The nanobody covers a mostly helical patch on indole-3-glycerol phosphate synthase from Magnetococcus marinus, an enzyme of tryptophan biosynthesis. On this surface, aliphatic side chains lie among charged ones, with short stretches of loop adjoining the helices.

Target sequence: MDILQKIMQQKAQEVAIRRGQVSEAALLQRVKYAPPTQGFAHALLSRAQQGQNGVIAEVKRGSPSKGRIYPEHLAWQPAQIAESYRANGAACISCLTDETFFMGHDAFLQAIRAAVACPVLRKDFLYHSYQVVEARSLGADAILLIMAVLETPQAQELEAAARELGMDVLVEVHDERELEQAHELKTPLMGVNNRNLKTFVTDIETSFRLAARMEKGRLAISESGLNTPEDLARLNEAGIFSFLIGESLMRGGEPGGALAQLLGREVV

Starting nanobody: QVQLQESGGGLVQAGGSLRLSCVASGRTISGYLMVWFRQAPGKERKFVAAILISITGYAESVKGRFTISRDNAKNTVHLQMNSLKPEDTAVYYCHSYNFRTMEQYWGKGTQVTVSS

This is the structural model for those sequences.
């Protein structure tokens, strides 16, 4: 069973329905009145340049591999979670918007955007330029492009649209082939997912291996399998200061406190 | 600063075709939202078609008949108008908008007249 194929099939159906309800032209008109984006790439680059950990703290209720991650007995309050992340050291926020597989929603992104004054990534599965305009209209400051499901020319078109709409792009890769393809993009933000999407095996050695092959001027962002300050310290030794972290922060029900502890900061 | 120059308008019989061009000077417009509007005498200016990179959008009244495209090498946007109807008669304006800077510019328009 290939979960990524199932996700992309569902996305195609969702996009077709949404395009029938609100056209690209209508979304572009909405974006003309939206406030300027906040600098997602800048927030991460500035921290890395100072040797400081820059965490993209993820608001994630569940996932296909784990089911519900955020405790069911606690109220789901994505804006309050994002505020807590920001207060406890997050450089940026990531918000899952995929409903079917991640228990996310566009309304969570809108609520988070309204609540925090830091950059926000729409974490979803993009294949069509409609979704890029949609992300901007929802208040995202950055989008995710996953090279495992995109051809290089397709990713370049989506990136160009995102950049002209004022958003940054996080490109995600899993291996050397995908990294080579991602180097054809202009974004400095190179997410290395330590989790194999087919086997679910997680190995942070992937971050070390791919970071060593990155072009000069690219920022390595380690994703998945980051649980402890020791994990971050190992990556710091290799010059990696940027991270996307969700599950380990969310599962205990105190995500801001977990972030502070991970960063070695006072809990707020 | 951007200047926009429309061309390709004229008189055509119903069912015919015209191709409008909008040439930009001053700056490269490859990343701009480029829009065609039209204004019939005594009416409000109405949206016709838009393009940003590869994203296109059309007014319902022209969908399937009009095609917007861009030629970045010539810094030009085109509107191919097929199966023209008398109600397509208007002055057609080219408009550019940059989402990053909020700069916008208008052309002076080109007349399209469709006779029955």
């Amino acid at each position: 069973m290939d979960i990524l194929q199932k996700i992309m099939q569902q996305k195609a159906q969702e996009v077709a329905i949404r395009r029938g309800q609100v056209s690209e032209a209508a979304l572009l008109q909405r974006v003309k009145y939206a406030p300027p984006t906040q600098g997602f790439a800048h927030a991460l680059l500035s921290r890395a340049q100072q040797g400081q950990n820059g965490v993209i703290a993820e608001v994630k209720r569940g996932s296909p591999s784990k089911g519900r991650i955020y405790p069911e007995h606690l109220a789901w309050q994505p804006a309050q979670i994002a505020e807590s992340y920001r207060a406890n050291g997050a450089a940026c926020i990531s918000c899952l918007t995929d409903e079917t597989f991640f228990m996310g929603h566009d309304a969570f992104l809108q609520a988070i955007r309204a609540a925090v004054a830091c950059p926000v990534l729409r974490k979803d599965f993009l294949y069509h330029s409609y979704q890029v305009v949609e992300a901007r209209s929802l208040g995202a400051d950055a989008i995710l492009l996953i090279m495992a499901v995109l051809e290089t020319p397709q990713a370049q078109e989506l990136e160009a649209a995102a950049r002209e709409l004022g958003m940054d792009v996080l490109v995600e890769v899993h291996d050397e082939r995908e990294l080579e393809q991602a180097h054809e993009l202009k974004t400095p933000l190179m997410g290395v997912n330590n989790r194999n999407l087919k086997t679910f095996v997680t190995d942070i050695e992937t971050s070390f291996r791919l970071a060593a092959r990155m072009e000069k001027g690219r920022l390595a962002i380690s994703e998945s399998g980051l649980n402890t300050p020791e994990d971050l310290a190992r990556l710091n030794e290799a010059g990696i200061f940027s991270f996307l972290i969700g599950e380990s922060l969310m599962r205990g029900g105190e995500p801001g406190g977990a972030l502070a502890q991970l960063l070695g900061r006072e809990v707020v | 600063q951007v200047q926009l120059q429309e061309s390709g308008g004229g008189l055509v019989q119903a069912g015919g075709s015209l191709r409008l061009s909008c040439v930009a000077s001053g700056r490269t417009i490859s990343g701009y939202l480029m829009v065609w509007f039209r204004q019939a005498p005594g009416k409000e200016r109405k949206f016709v078609a838009a393009i940003l990179i590869s994203i296109t959008g059309y007014a319902e009244s022209v969908k399937g008949r009009f095609t917007i495209s861009r030629d970045n090498a010539k810094n030009t946007v085109h509107l191919q108008m097929n199966s023209l109807k008398p109600e397509d008669t208007a002055v057609y304006y080219c408009h550019s908008y940059n989402f990053r800077t909020m700069e916008q510019y208008w052309g002076k328009g080109t007349q399209v007249t469709v006779s029955s």

Residues are numbered sequentially along each chain, without an antibody numbering scheme. Every structure here is predicted, and every verdict on binding is computed from those structures rather than measured.

The target offers nonpolar surface at A25, L28, V31, V133, A160 and L165, and charges at E24, K32 and E164. The starting nanobody meets these with L33 in CDR1, F47 in the framework, L52, I53 and I55 in CDR2, and Y97, F99 and R100 in CDR3. Each mutant is made from the best design so far and compared with it.

## Mutant 1: Y97F

The CDR3 mutation Y97F is predicted to impair binding, so it is not kept. Binder Y97 rests against target K32, whose long hydrocarbon stem suits an aromatic neighbour. Phenylalanine keeps the ring and loses only the hydroxyl, yet the mutant cannot be placed reliably on the target. The original contact does not explain the loss.

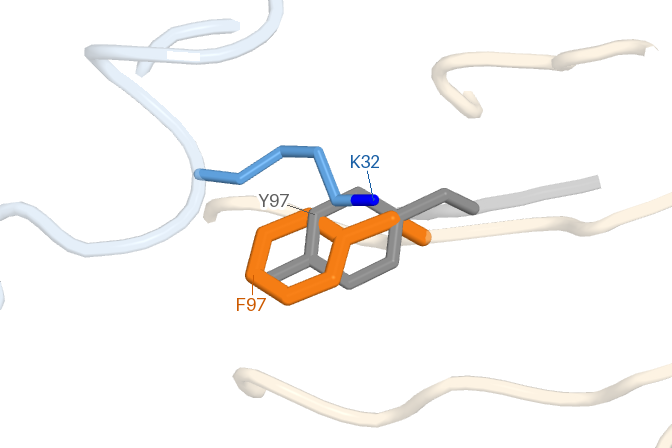
Y97F beside target K32, with the old side chain in gray, the new one in orange and the target's residues in blue. In every panel, a dashed line is a polar contact in that particular model; the text counts only contacts that most of the models share.

## Mutant 2: I55L

Predicted binding weakens with I55L in CDR2, and isoleucine stays. Binder I55 lies against target E24, S129 and V133. Leucine has the same size but branches farther from the backbone, so shape may be the difficulty in this loop as it stands. Its own contacts are uncertain.

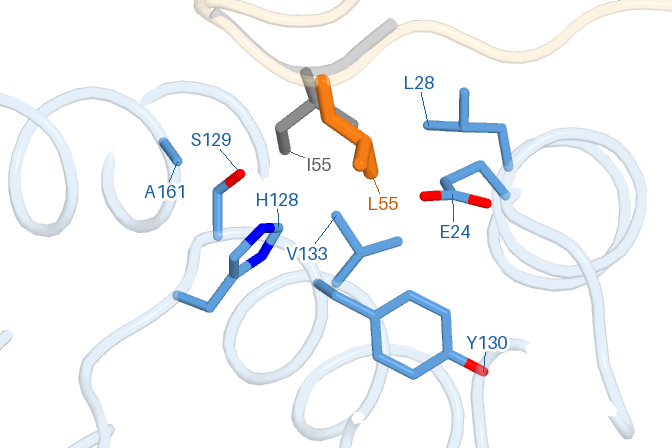
I55L among target residues including E24, S129, Y130 and V133.

## Mutant 3: L33K, I53A, I55F, Y97F

Together, L33K, I53A, I55F and Y97F are predicted to impair binding severely, and all are dropped. Lysine brings a charge to a position that contacts target L28, alanine removes most of the side chain facing target A160 and E164, and phenylalanine adds bulk at binder position 55. Any of these could disturb the fit, but no dependable complex emerges to tell them apart.

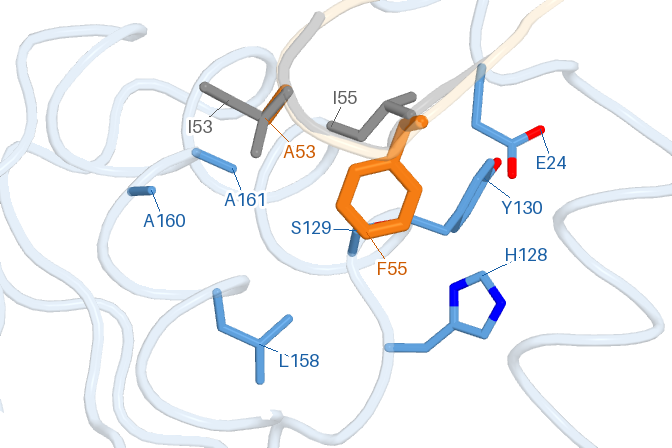
I55F and I53A laid onto the earlier design's pose, near target E24, S129, A160 and A161.

## Mutant 4: Y97V

Y97V is expected to impair binding, which leaves the starting design in place. Valine is short and probably cannot cover the stem of target K32 as the tyrosine ring does. This remains an inference, since the mutant's position on the target is unresolved.

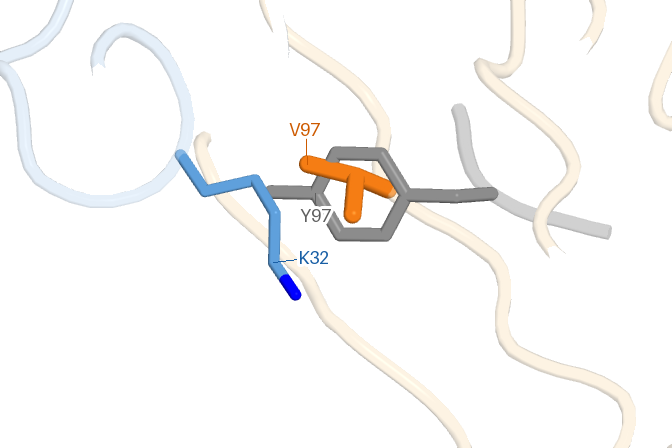
Y97V next to target K32.

## Mutant 5: Y32N, L33R, I53A, I55L

A large loss of predicted binding follows from Y32N, L33R, I53A and I55L, and none is retained. Binder Y32 has no consistent partner on the target, whereas L33, I53 and I55 all supply hydrophobic contact. As in mutant 3, a charge at position 33 accompanies a truncation at 53, and no clear binding mode results. Both are plausible causes, though neither is tested alone.

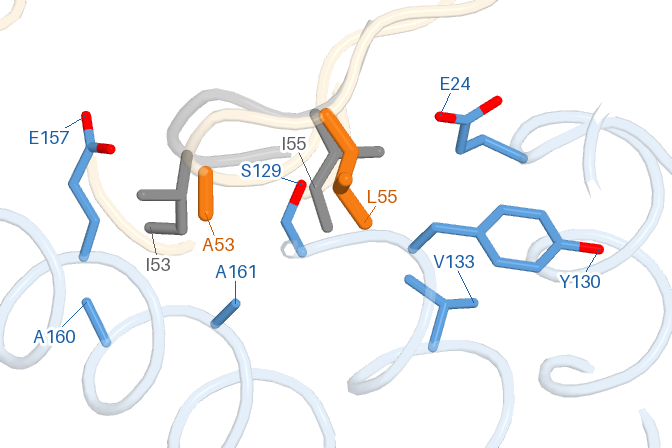
I55L and I53A superimposed on the earlier design's pose, with target E24, V133, A160 and A161.

## Mutant 6: S54N

The CDR2 mutation S54N is predicted to impair binding and is set aside. Binder S54 only grazes target E157. Asparagine is also polar but needs more room, which this part of the loop may lack. The modelled complex is too uncertain to confirm any crowding.

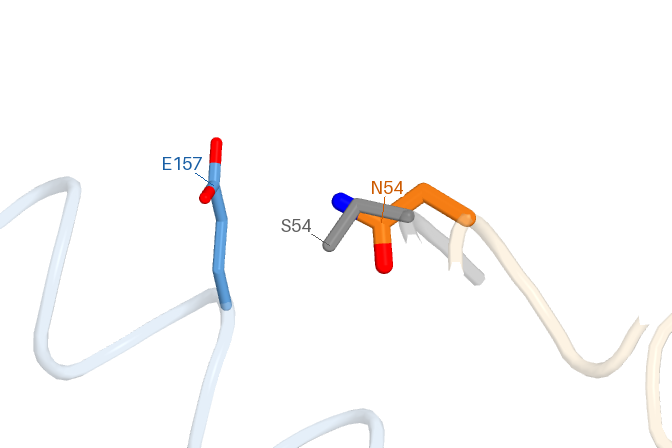
S54N near target E157.

## Mutant 7: R100Q

With R100Q, predicted binding falls sharply, so arginine remains. Binder R100 in CDR3 lies against target E164 and forms a salt bridge with it. Glutamine can donate hydrogen bonds but has no positive charge, and the mutant finds no convincing placement. The starting design probably depends on this charge pair or on arginine's reach.

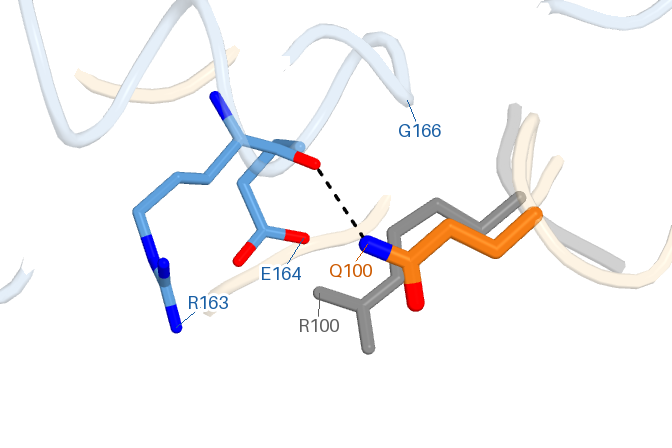
R100Q with target R163, E164 and G166.

## Mutant 8: G31N

G31N in CDR1 is predicted to impair binding greatly and is discarded. Binder G31 makes only glancing contact with target E164, too little to explain the result, and asparagine's contacts cannot be assigned. Glycine fits tight spaces and allows unusual backbone angles, and either property might matter here.

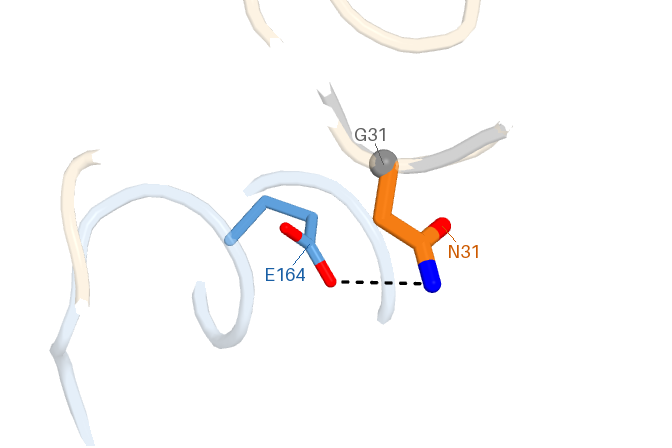
G31N beside target E164.

## Mutant 9: G57K

Introducing G57K strongly impairs modelled binding, and glycine is kept. Binder G57 in CDR2 just brushes target A25, the residue on which binder F47 rests. A long, charged lysine may not fit so near the target helix, although there is no trustworthy arrangement of the mutant to inspect. A light contact does not always mean spare room.

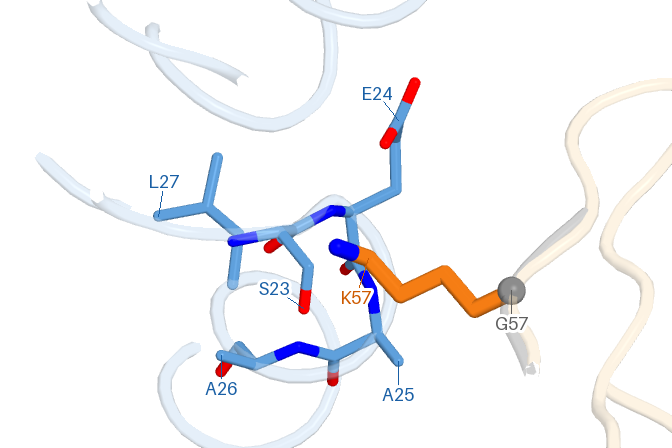
G57K laid onto the earlier design's pose, beside target residues S23 to L27.

## Mutant 10: I53V

I53V is predicted to impair binding, so the best design so far is unchanged. Binder I53 sits against target A160 and E164. Valine preserves the branching near the backbone but is one carbon smaller, which may loosen the fit in this version of CDR2. Where it would settle is unclear.

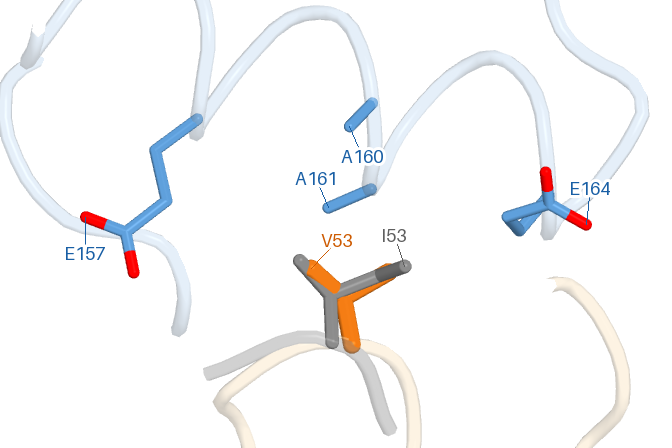
I53V facing target E157, A160, A161 and E164.

## Mutant 11: L33F, I53N, I55P, Y97R

Combining L33F, I53N, I55P and Y97R is expected to impair binding heavily, and the set is rejected. It enlarges the side chain at target L28, makes the one at target A160 polar, constrains the CDR2 backbone with proline, and puts a positive charge where tyrosine meets target K32. Each is a possible liability, but the effects are inseparable and the new interface is undefined.

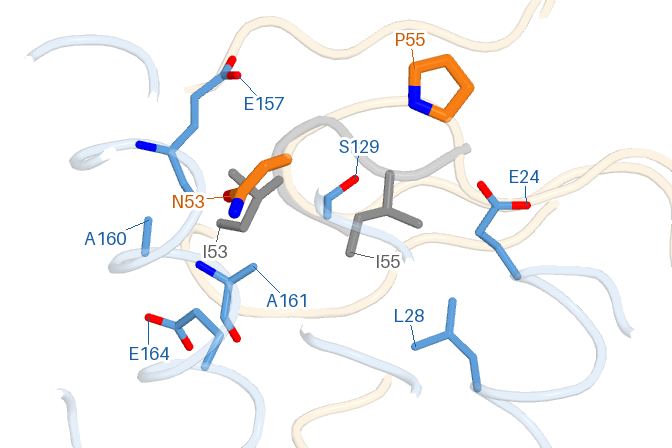
I55P and I53N overlaid on the earlier design's pose, near target E24, S129, A160 and E164.

## Mutant 12: L33I, G57N, Y97W, F99L

Predicted binding is much poorer with L33I, G57N, Y97W and F99L, so the starting design stands. Binder F99 spans target L28, V31, K32 and L165, a broad surface that leucine may cover less well. Added bulk at binder positions 57 and 97, or altered branching at 33, could also contribute. Without a reliable complex, the cause stays open.

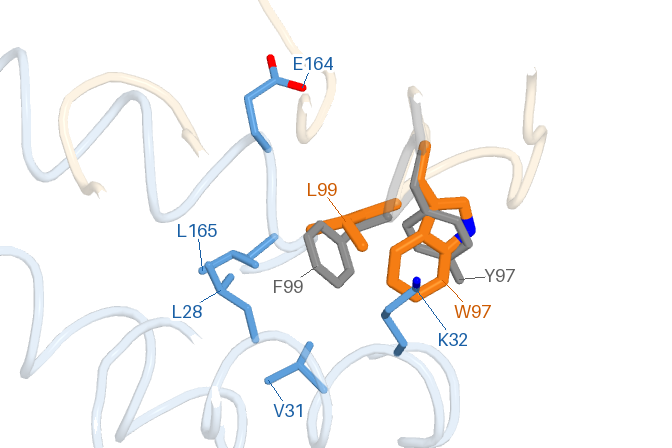
F99L and Y97W placed on the earlier design's pose, against target L28, V31, K32 and L165.

## Mutant 13: M102R

M102R in CDR3 is predicted to improve binding, and this mutant becomes the best design so far. Binder M102 has no lasting contact with the target, whereas arginine hydrogen bonds to the backbone of target K32 and A34, where a helix gives way to a loop. Helix ends often expose carbonyl oxygens, which suit arginine's hydrogen bond donors. Target R136 puts a like charge nearby, but the new bonds appear to outweigh any repulsion.

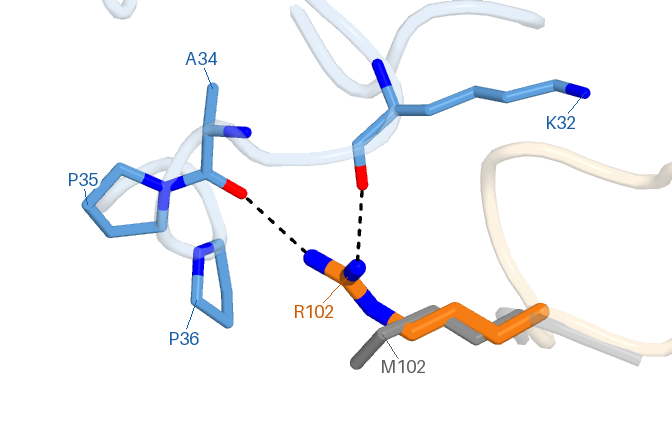
M102R alongside target K32, A34, P35 and P36.

## Mutant 14: G31H, L52W, I55Q, F99E

Adding G31H, L52W, I55Q and F99E is predicted to impair binding drastically, so only M102R goes forward. Glutamate puts a charge in place of the ring covering target L28, V31 and L165, and glutamine makes the contact with target V133 polar. Tryptophan may crowd target L165, and histidine replaces a glycine that was sensitive in mutant 8. These are only candidate explanations, as the mutant has no well-defined placement.

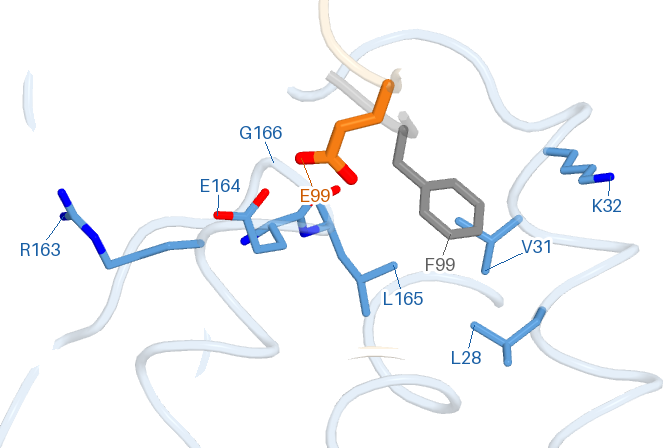
F99E laid onto the earlier design's pose, among target L28, V31, K32, E164 and L165.

## Mutant 15: I53V, S54G, I55L, Y97F

The combination of I53V, S54G, I55L and Y97F is predicted to improve binding greatly. All four mutations join M102R in the best design so far.

In the parent design, binder I53 contacts target A160, A161 and E164. V53 keeps these partners and adds a backbone hydrogen bond to E164. Binder S54, which in the parent hydrogen bonds to target E157, becomes a glycine that merely skims E157 and S129. Binder L55 retains target E24 and V133 while exchanging S129 for L28 and Y130, and binder F97 stays against target K32.

Other contacts shift too. Binder A50 and L52 now reach target L28, and binder F47 reaches target Q29. Binder F99 leaves L28, while R100 loses both its packing and its salt bridge with target E164.

I53V, I55L and Y97F each impair predicted binding when made alone in the starting design, so context matters. Perhaps glycine lets CDR2 settle differently around the nonpolar patch. However, S54G is never tested alone and R102 is now present, so the gain belongs to the combination.

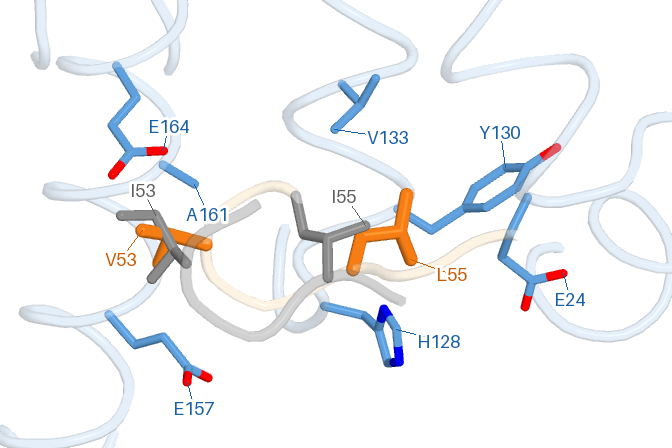
I55L and I53V with target E24, Y130, V133, A161 and E164.

## Mutant 16: L33K, L52M, L55I, T56R

L33K, L52M, L55I and T56R together cause a steep drop in predicted binding and are not adopted. Binder L33 now lies against target K32, where lysine would face a like charge. L52M and L55I reshape side chains that contact target L28, and T56R adds bulk and charge where threonine lightly touches target E24 and L28. The nonpolar cluster may be disrupted, but the new contacts cannot be established.

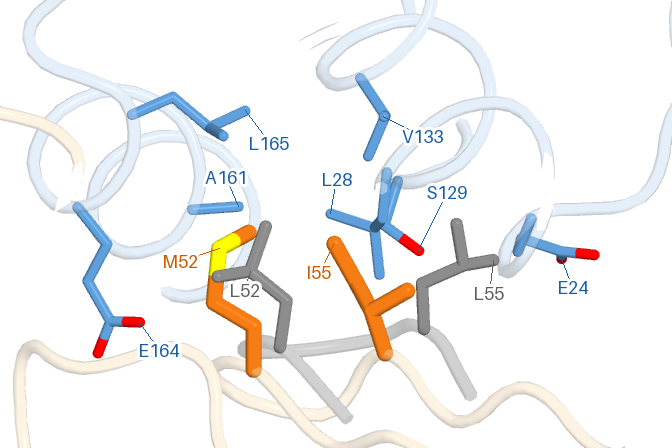
L55I and L52M near target E24, L28, V133 and L165.

## Mutant 17: R102G

R102G is predicted to impair binding severely, so arginine is retained. Binder R102 hydrogen bonds to the backbone of target K32 and A34 and leans on P36, while glycine makes no persistent contact. The hydrogen bond from binder H95 to target K32 also disappears, as does the contact of binder R100 with target G166. This suggests that R102 helps hold the rest of CDR3 in place, a benefit greater than any cost of sitting near target R136.

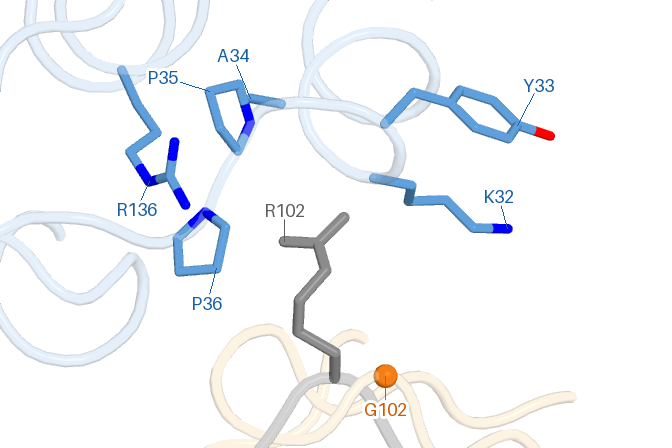
R102G beside target K32, A34, P36 and R136.

## What this target wants from a binder

The best design overall is mutant 15, which carries I53V, S54G, I55L, Y97F and M102R. It is predicted to bind far better than the starting nanobody, and its interface is modelled with confidence.

Final nanobody: QVQLQESGGGLVQAGGSLRLSCVASGRTISGYLMVWFRQAPGKERKFVAAILVGLTGYAESVKGRFTISRDNAKNTVHLQMNSLKPEDTAVYYCHSFNFRTREQYWGKGTQVTVSS

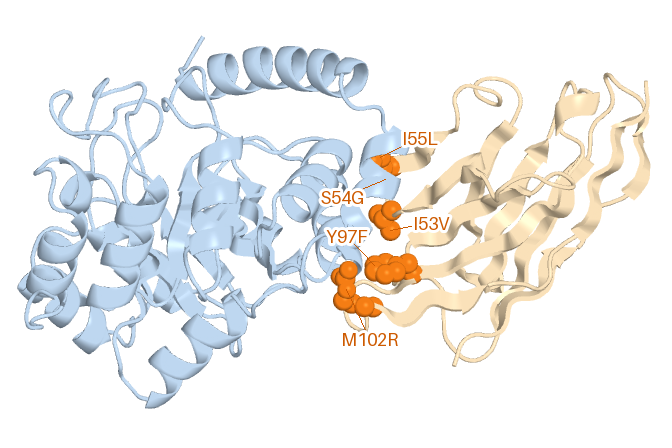
The whole final complex, with the target in pale blue, the binder in pale orange and the side chains that differ from the start as orange spheres.

The predictions favor a nonpolar centre built largely from CDR2. Binder A50, L52 and L55 gather around target L28, with L52 extending to L165 and L55 to Y130 and V133. A compact binder V53 fits against target A160 and A161. V53 and L55 are favored as part of a set with G54 and F97, in the presence of R102. Aromatic rings extend the interface, with binder F47 on target A25 and Q29, F99 on V31, K32 and L165, and F97 joining binder L33 against K32.

Among polar contacts, the best supported is an arginine at binder position 102 that reaches the target backbone at K32 and A34. Binder H95 also hydrogen bonds to target K32. Target E164 has an arginine partner in both the starting and final designs, first binder R100 and finally framework R70.

The predictions argue against asparagine at binder position 31, lysine at 57 and glycine at 102. In the starting design they also disfavor asparagine at 54, valine at 97 and glutamine at 100. Combinations that put charged or polar side chains at positions 33, 53, 55, 97 or 99 all fare poorly, though their individual effects are unknown. The favored binder keeps those positions nonpolar, keeps glycine at 31, 54 and 57, and anchors CDR3 to the target backbone with arginine.